# A nanobody against HypC, one mutation at a time

The nanobody covered a patch of short strands and adjoining loops on HypC, a bacterial hydrogenase expression/formation protein. This surface combined nonpolar side chains, including methionine, leucine, proline and phenylalanine, with small hydroxyl-bearing residues and exposed backbone groups.

Target sequence: MCMAVPSRITAIDNGIATVEAFGALRTTSLMLLDGEVAVGDYVLLGPGGSFAAEKVDPETAAEALAYLTEVLATGQA

Starting nanobody sequence: QLQLVESGGGLVQAGGSMRLSCAASRNIENYGVGWHRQAPGKQRELVAKIYDDYTGYADSVKGRFTISRDNTKNTVYLQMNSLKVEDTAVYYCAAVPEGSPEIYWGQGTQVTVSS

Modelled complex:
């Protein structure tokens, strides 16, 4: 399954972001994003989570996270 | 360590075409790879990226530039068509491994577009 989990930026330092999804933190590179991002923005991570691939608007991120929360609670895709 | 070497830059007239190559010292199939550029006095900007089956482009180059890769040669390409004077910059290849947010950069190759 390639469902990308939207991750919220919680900190940025020198082109590297700390992002959060479902309580888990990870670090990811911002150098493959087109355009600017800030703390509080949502991104989709690329393979392995090492870089942010796309910026996601908050509404889309909220919908995706709600869906994924439901899937995890029921074990259904 | 991963090493990246850009080549293919030079002088070209506006409206012309040029292809840049980014040769990697090892297989980068699983890496996210991007081309950045930096014009004099400007900040470095991403112009194209490739990972898995996805490509992405800055608005300023869409329809003119194409990123591609040949994993048998450990090489990523940037085909630049319909070049404009504002495309003049040093172009850098960057790669990010699948498992680490560490960024590897090449040395850059100069592209100069004359009117």
């Amino acid at each position: 399954m390639c469902m990308a989990v939207p991750s919220r930026i919680t900190a940025i330092d020198n082109g590297i972001a700390t992002v959060e999804a479902f309580g888990a933190l990870r670090t990811t590179s911002l150098m493959l994003l087109d355009g600017e991002v800030a703390v509080g923005d949502y991104v989709l991570l690329g393979p392995g989570g090492s870089f942010a691939a796309e910026k996601v608007d908050p509404e889309t991120a909220a919908e995706a996270l709600a869906y994924l929360t439901e899937v995890l609670a029921t074990g259904q895709a | 360590q991963l090493q990246l070497v850009e080549s293919g830059g030079g002088l070209v007239q506006a409206g012309g075409s040029m292809r840049l190559s980014c040769a990697a010292s090892r297989n980068i199939e699983n890496y996210g790879v991007g081309w950045h550029r930096q014009a004099p006095g400007k900040q470095r900007e991403l112009v194209a990226k490739i990972y898995d089956d996805y490509t992405g482009y800055a608005d300023s180059v869409k329809g003119r530039f194409t990123i591609s890769r040949d994993n048998t040669k450990n090489t990523v390409y940037l085909q630049m068509n319909s070049l404009k004077v504002e495309d003049t910059a040093v172009y850098y290849c960057a790669a990010v491994p699948e498992g680490s947010p560490e960024i590897y950069w090449g040395q850059g190759t100069q592209v100069t577009v004359s009117s």

All structures and binding outcomes described here were predicted by computation, and none was measured. Residues are numbered sequentially along each chain, without an antibody numbering scheme. Each variant added one mutation to the best design so far and was compared with it.

## Val33Pro

Val33, in the binder's first complementarity-determining region (CDR1), only grazed target Leu32. Replacing it with proline was predicted to hurt binding, and valine was kept.

The variant could not be placed reliably on the target, so its contacts were unknown. Proline restricts the backbone and lacks an amide hydrogen, and it may have distorted this part of the binder.

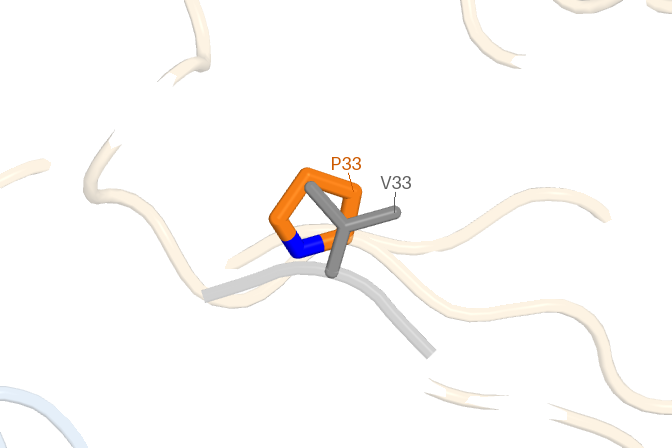
The binder's Val33Pro site, with the old side chain gray and the new one orange; target residues, blue in close-ups, are here too distant to be drawn. Dashes in these pictures mark polar contacts in a single prediction; the text follows the consensus of the predictions, so the two can differ.

## Glu98Thr

Glu98, in the binder's CDR3, lay against target Pro47 and formed a backbone hydrogen bond with target Ser50. With threonine in its place, predicted binding remained essentially unchanged, and the mutation was not carried forward.

Thr98 preserved the hydrogen bond but lost the contact with Pro47. Glutamate's packing had probably contributed little, and a bond made through the backbone can survive a change of side chain.

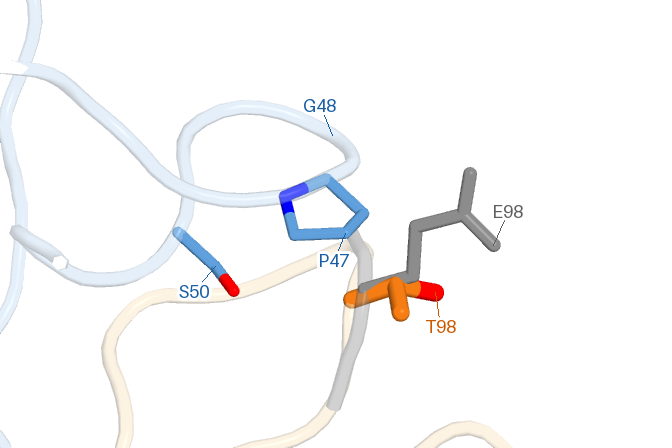
Glu98Thr in the binder, with target Pro47, Gly48 and Ser50.

## Tyr51Ile

The binder's CDR2 residue Tyr51 rested on target Pro47, Phe51 and Ala53. In the Tyr51Ile variant, the modelled hold on the target was about the same, so tyrosine stayed.

Isoleucine reached the same residues, suggesting that nonpolar bulk mattered more here than the ring or its hydroxyl. Elsewhere, target Glu54 gained a salt bridge with binder Lys49, as well as a hydrogen bond and packing with binder Tyr54, while binder Val96 lost contact with target Ser50. These rearrangements brought no evident net benefit.

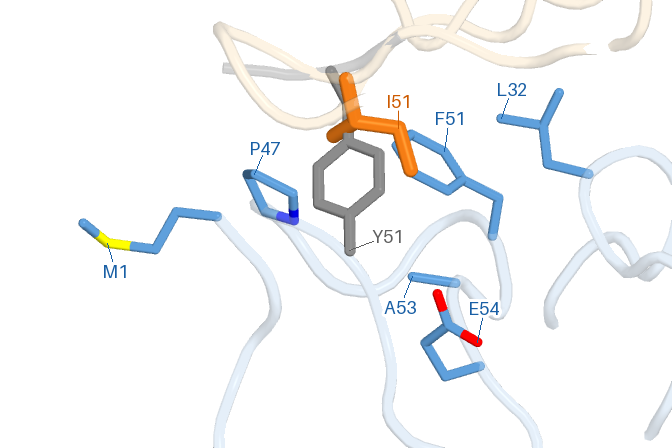
Tyr51Ile in the binder, with target residues including Pro47, Phe51, Ala53 and Glu54.

## Gly99Ser

Gly99, in the binder's CDR3, made only marginal contact with target Ser50. Substituting serine gave a nanobody predicted to bind better than the starting design, and it became the best design so far.

Ser99 was just as marginally in touch with Ser50, so the contacts did not explain the gain. One possibility is that replacing a flexible glycine helped the loop hold its bound shape.

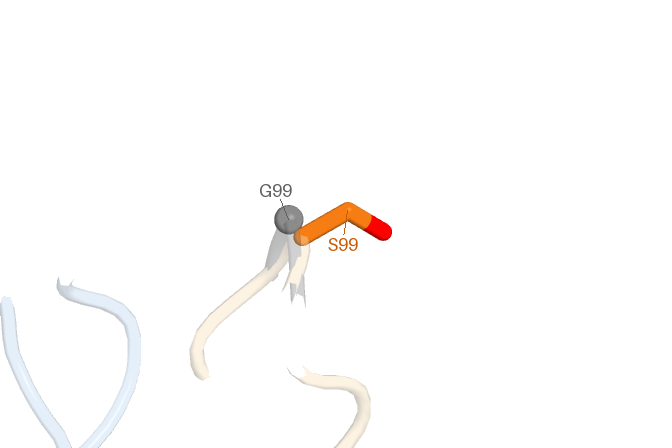
Gly99Ser in the binder, with no target residue near enough to be drawn.

## Pro101His

In the design carrying Ser99, the CDR3 residue Pro101 nestled against target Thr27, Thr28 and Ser50. The computed effect of changing it to histidine was strongly unfavorable for binding, and proline was retained.

His101 packed against Thr27 and hydrogen-bonded to both its side chain and its backbone, but no longer lay against Thr28 or Ser50. Binder Ser100 also gained a backbone hydrogen bond to target Ser50. The added bonds apparently could not make up for the compact fit and rigidity of the proline ring.

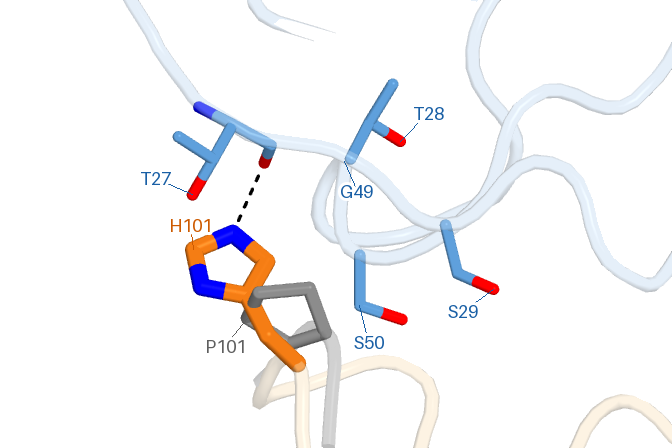
Pro101His in the binder, with target Thr27, Thr28, Ser29, Gly49 and Ser50.

## Tyr51Arg

This variant put arginine in place of binder Tyr51, which covered target Pro47, Phe51 and Ala53. Interaction with the target was predicted to be heavily disfavored, and the mutation was dropped.

No dependable bound arrangement emerged. Since tyrosine and isoleucine had both suited this nonpolar patch, the likely problem was the cost of burying a charged group against it.

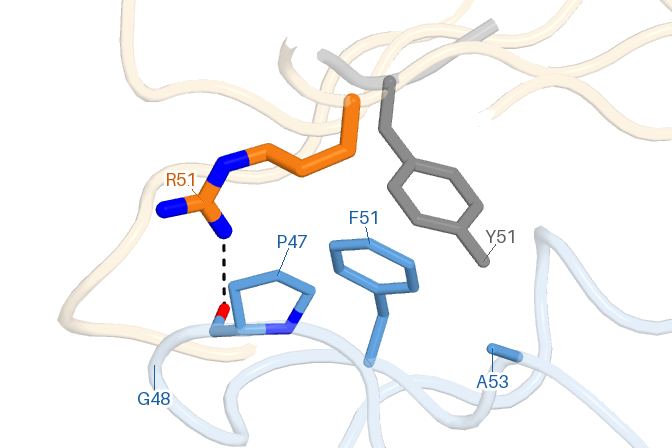
Tyr51Arg in the binder, with target Pro47, Gly48, Phe51 and Ala53.

## Glu98Tyr

Binder Glu98, which touched target Pro47 and made a backbone hydrogen bond to target Ser50, was next changed to tyrosine. The mutation was predicted to help binding, and it joined Gly99Ser in the best design so far.

Tyr98 kept both interactions and also packed against target Phe51. Nearby, target Ser29 gained contact with binder Pro101 and lost it with binder Ile103. The aromatic ring probably succeeded by covering nonpolar surface that neither glutamate nor the shorter threonine had reached.

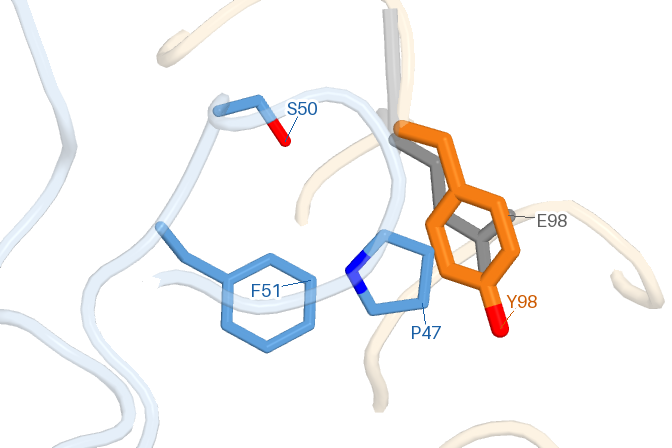
Glu98Tyr in the binder, with target Pro47, Ser50 and Phe51.

## Val96Gln

Val96, in the binder's CDR3, sat among target Ser29, Leu32, Ser50 and Phe51. When it became glutamine, predicted binding stayed level with the best design so far, and valine was kept.

Gln96 hydrogen-bonded to Ser29 and to the backbone of Ser50, and still packed against Ser50, but gave up Leu32 and Phe51. Binder Tyr98 gained a backbone-to-backbone hydrogen bond with target Ser50, while binder Pro101 lost contact with target Thr28 and Ser29. The polar gains seemed roughly to balance the lost packing.

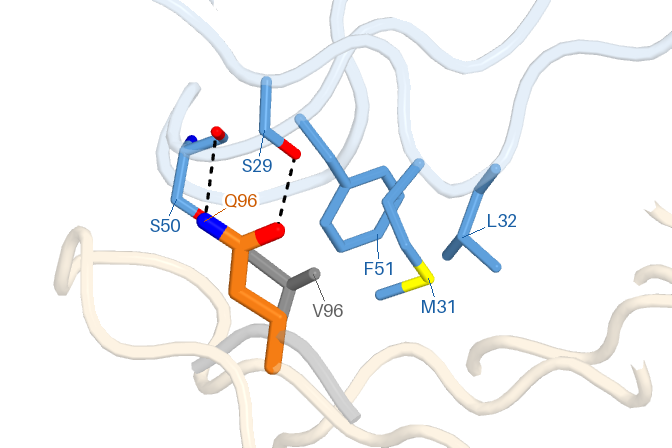
Val96Gln in the binder, with target Ser29, Met31, Leu32, Ser50 and Phe51.

## Lys49Phe

Lys49, in the binder's CDR2, hydrogen-bonded to the backbone of target Leu32 and Ala53 and also lay along Leu32. In the Lys49Phe variant, the binder's predicted hold on the target was weaker, so lysine remained.

Phe49 merely brushed Leu32. Lysine's amino group can donate hydrogen bonds to backbone carbonyls, whereas a phenyl ring cannot, and losing those bonds was the probable cause.

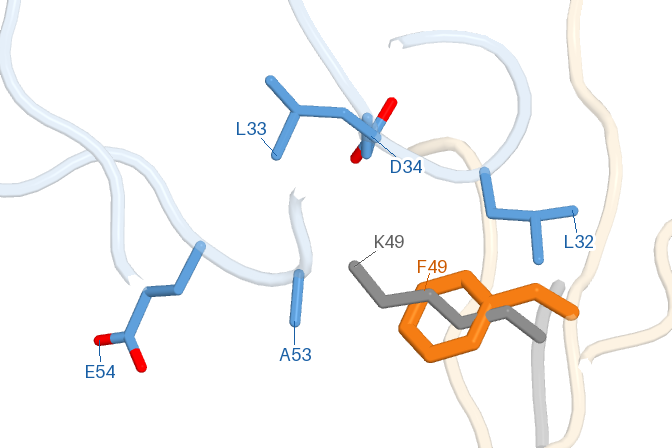
Lys49Phe in the binder, with target Leu32, Leu33, Asp34, Ala53 and Glu54.

## Gly32Ala

Gly32, in the binder's CDR1, lay just within reach of target Leu32 and Phe51. The alanine variant was expected to bind on a par with the best design so far and was not adopted.

Ala32 packed against Phe51, while the binder's framework residue His36 lost its packing against target Met31. There appeared to be room for a methyl group, although adding one brought no net advantage.

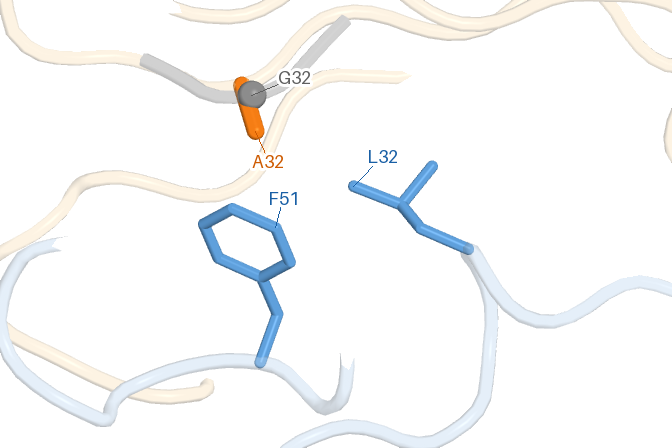
Gly32Ala in the binder, with target Leu32 and Phe51.

## Gly32Phe

The same binder glycine, at the edge of target Leu32 and Phe51, was then replaced with phenylalanine. The predicted effect on binding was highly unfavorable, and glycine stayed.

The complex could not be modelled with confidence, leaving no contacts to interpret. A space that accepted a methyl group was plausibly too small for an aromatic ring, however well that ring matched its neighbors chemically.

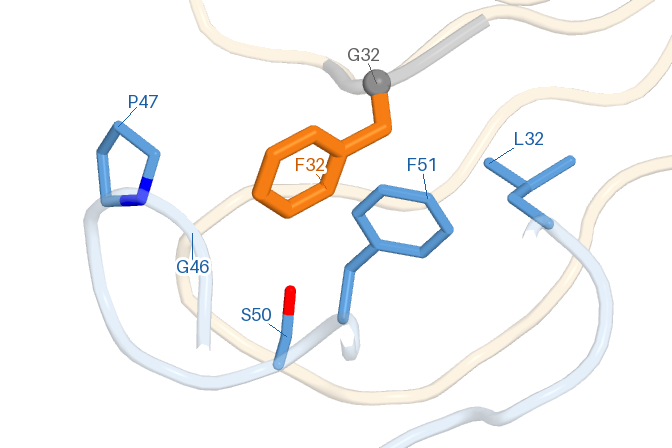
Gly32Phe in the binder, with target Leu32, Gly46, Pro47, Ser50 and Phe51.

## Val96Arg

Arginine was substituted for binder Val96, which contacted target Ser29, Leu32, Ser50 and Phe51. In the prediction, interaction with the target was strongly disfavored, and valine was again retained.

Arg96 lay against target Ser29, Met31 and Ser50 and hydrogen-bonded to the Ser50 backbone. As with glutamine, packing against Leu32 and Phe51 disappeared, binder Pro101 lost target Thr28 and Ser29, and binder Tyr98 gained a backbone-to-backbone bond with target Ser50. Those shared changes alone were therefore unlikely to explain the drop. Arginine also cost binder Trp105 its contact with target Met31, suggesting that its greater length and positive charge disturbed the packing around that methionine.

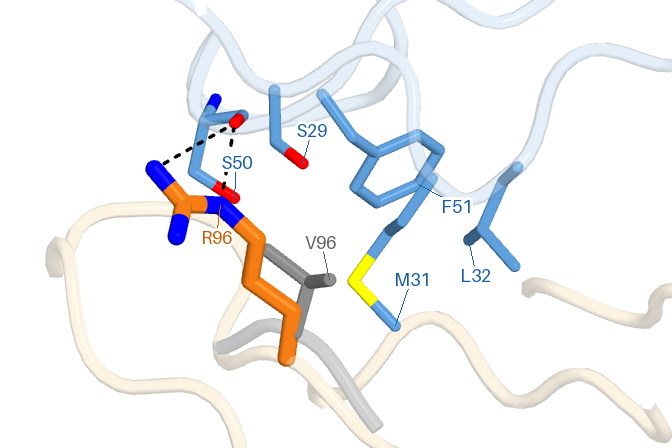
Val96Arg in the binder, with target Ser29, Met31, Leu32, Ser50 and Phe51.

## Lys49Tyr

Binder Lys49, with its hydrogen bonds to the backbone of target Leu32 and Ala53, was changed to tyrosine. This was predicted to hurt binding, and the mutation was set aside.

Tyr49 made only glancing contact with those residues, and its hydroxyl restored neither bond. Both aromatic substitutions thus pointed to the value of a flexible side chain that could bring a donor to the target backbone.

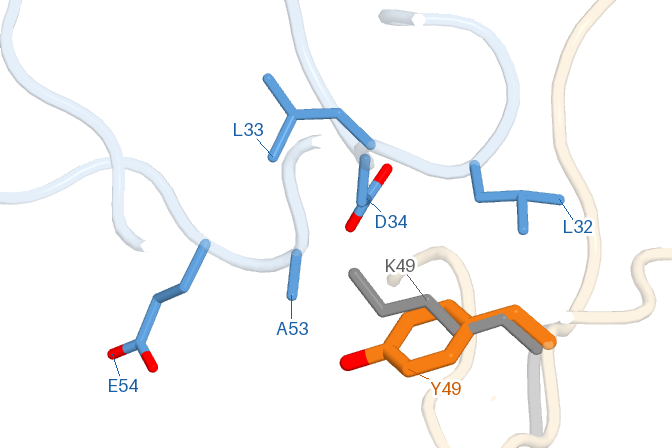
Lys49Tyr in the binder, with target Leu32, Leu33, Asp34, Ala53 and Glu54.

## Ser100Asp

Ser100, in the binder's CDR3, scarcely met target Ser50. With aspartate there, computed binding was much the same as in the best design so far, and serine was kept.

Asp100 had equally little contact with Ser50. The position probably lay far enough toward the rim of the interface to accept a negative charge without much cost or benefit.

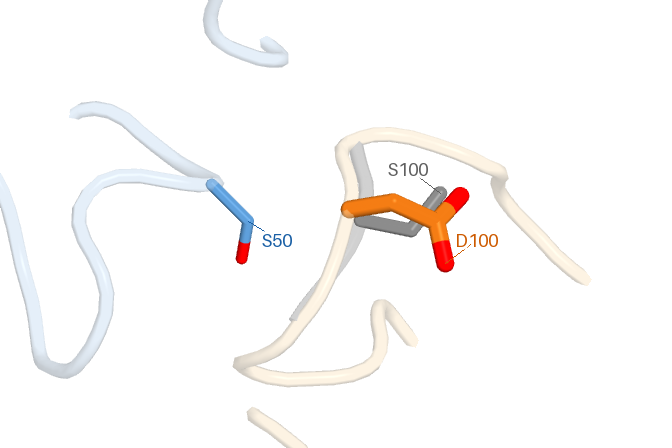
Ser100Asp in the binder, with target Ser50.

## Gly32Ile

Binder Gly32, in faint contact with target Leu32 and Phe51, was replaced with isoleucine. In this variant, the modelled hold on the target was much weaker, so glycine remained.

Ile32 packed against both residues, but binder Val96 lost its contact with target Phe51. Taken with the alanine and phenylalanine variants, this suggested a size limit: a bulky side chain could make contacts of its own while crowding the surrounding interface.

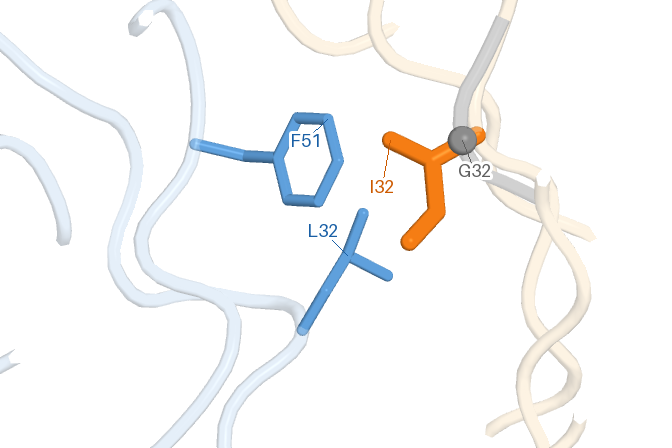
Gly32Ile in the binder, with target Leu32 and Phe51.

## Ile103Asp

Ile103, near the end of the binder's CDR3, rested against target Met31. Changing it to aspartate gave a nanobody predicted to bind better than the best design so far, and the mutation was kept.

Asp103 maintained contact with Met31 and added a hydrogen bond to target Ser29. Binder Pro101 exchanged its contact with target Ser29 for one with Ser50, and binder Val96 ceased to pack against either serine. The gain probably came from giving the Ser29 hydroxyl a polar partner, although the repacking may also have contributed.

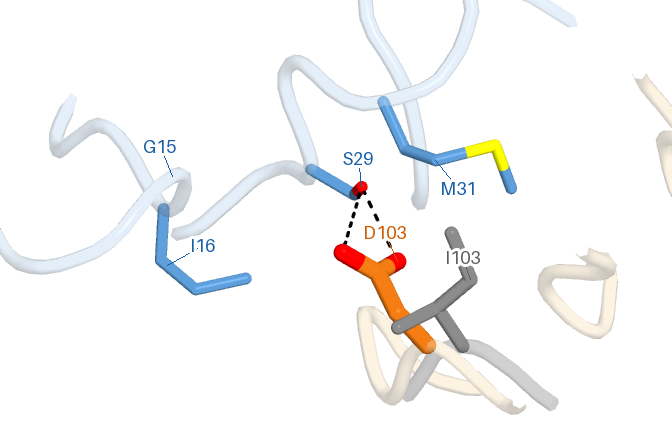
Ile103Asp in the binder, with target Gly15, Ile16, Ser29 and Met31.

## Gly99Ser, Glu98Tyr and Ile103Asp together

The best design overall carried these three CDR3 mutations. It was predicted to bind far better than the starting nanobody, and its interface was modelled with confidence.

Final nanobody sequence: QLQLVESGGGLVQAGGSMRLSCAASRNIENYGVGWHRQAPGKQRELVAKIYDDYTGYADSVKGRFTISRDNTKNTVYLQMNSLKVEDTAVYYCAAVPYSSPEDYWGQGTQVTVSS

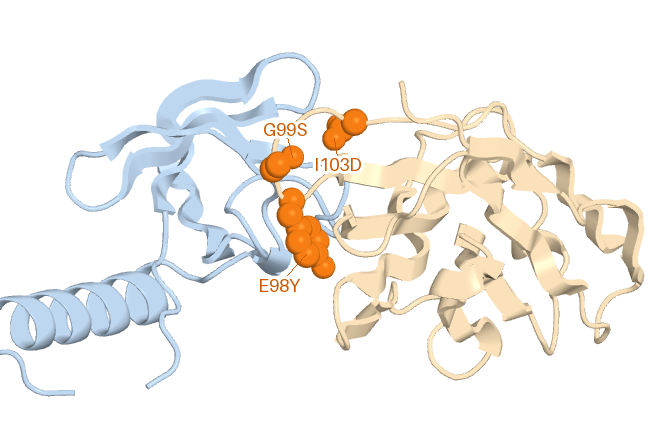
The whole final complex, with the target pale blue, the binder pale orange and the side chains changed by Glu98Tyr, Gly99Ser and Ile103Asp as orange spheres.

## What HypC wants from a binder

The predictions favored covering two neighboring nonpolar areas of the target. Around target Pro47, Phe51 and Ala53, binder position 51 was suited by tyrosine or isoleucine, and position 98 did best with tyrosine. Target Met31 was surrounded by binder His36, Ala94, Val96, Asp103 and Trp105, while binder Leu46 lay along target Leu32, Leu33 and Asp34. Val96 linked the two areas, although glutamine was tolerated there. Binder His36, Leu46, Ala94 and Trp105 were never varied, so their preferences remained untested.

The predictions also favored well-placed polar partners: binder Lys49 for the backbone of target Leu32 and Ala53, and binder Asp103 for target Ser29. The backbone of binder Pro97 and Tyr98 hydrogen-bonded to target Ser50. Further along CDR3, serine was preferred to glycine at 99 and proline to histidine at 101, while position 100 accepted serine or aspartate.

The changes to avoid in the binder, by these predictions, were bulky side chains at 32, proline at 33, aromatic rings at 49, arginine at 51 or 96, and histidine at 101. New contacts alone did not ensure better predicted binding, and they seemed to help only when the side chain also fitted the available space.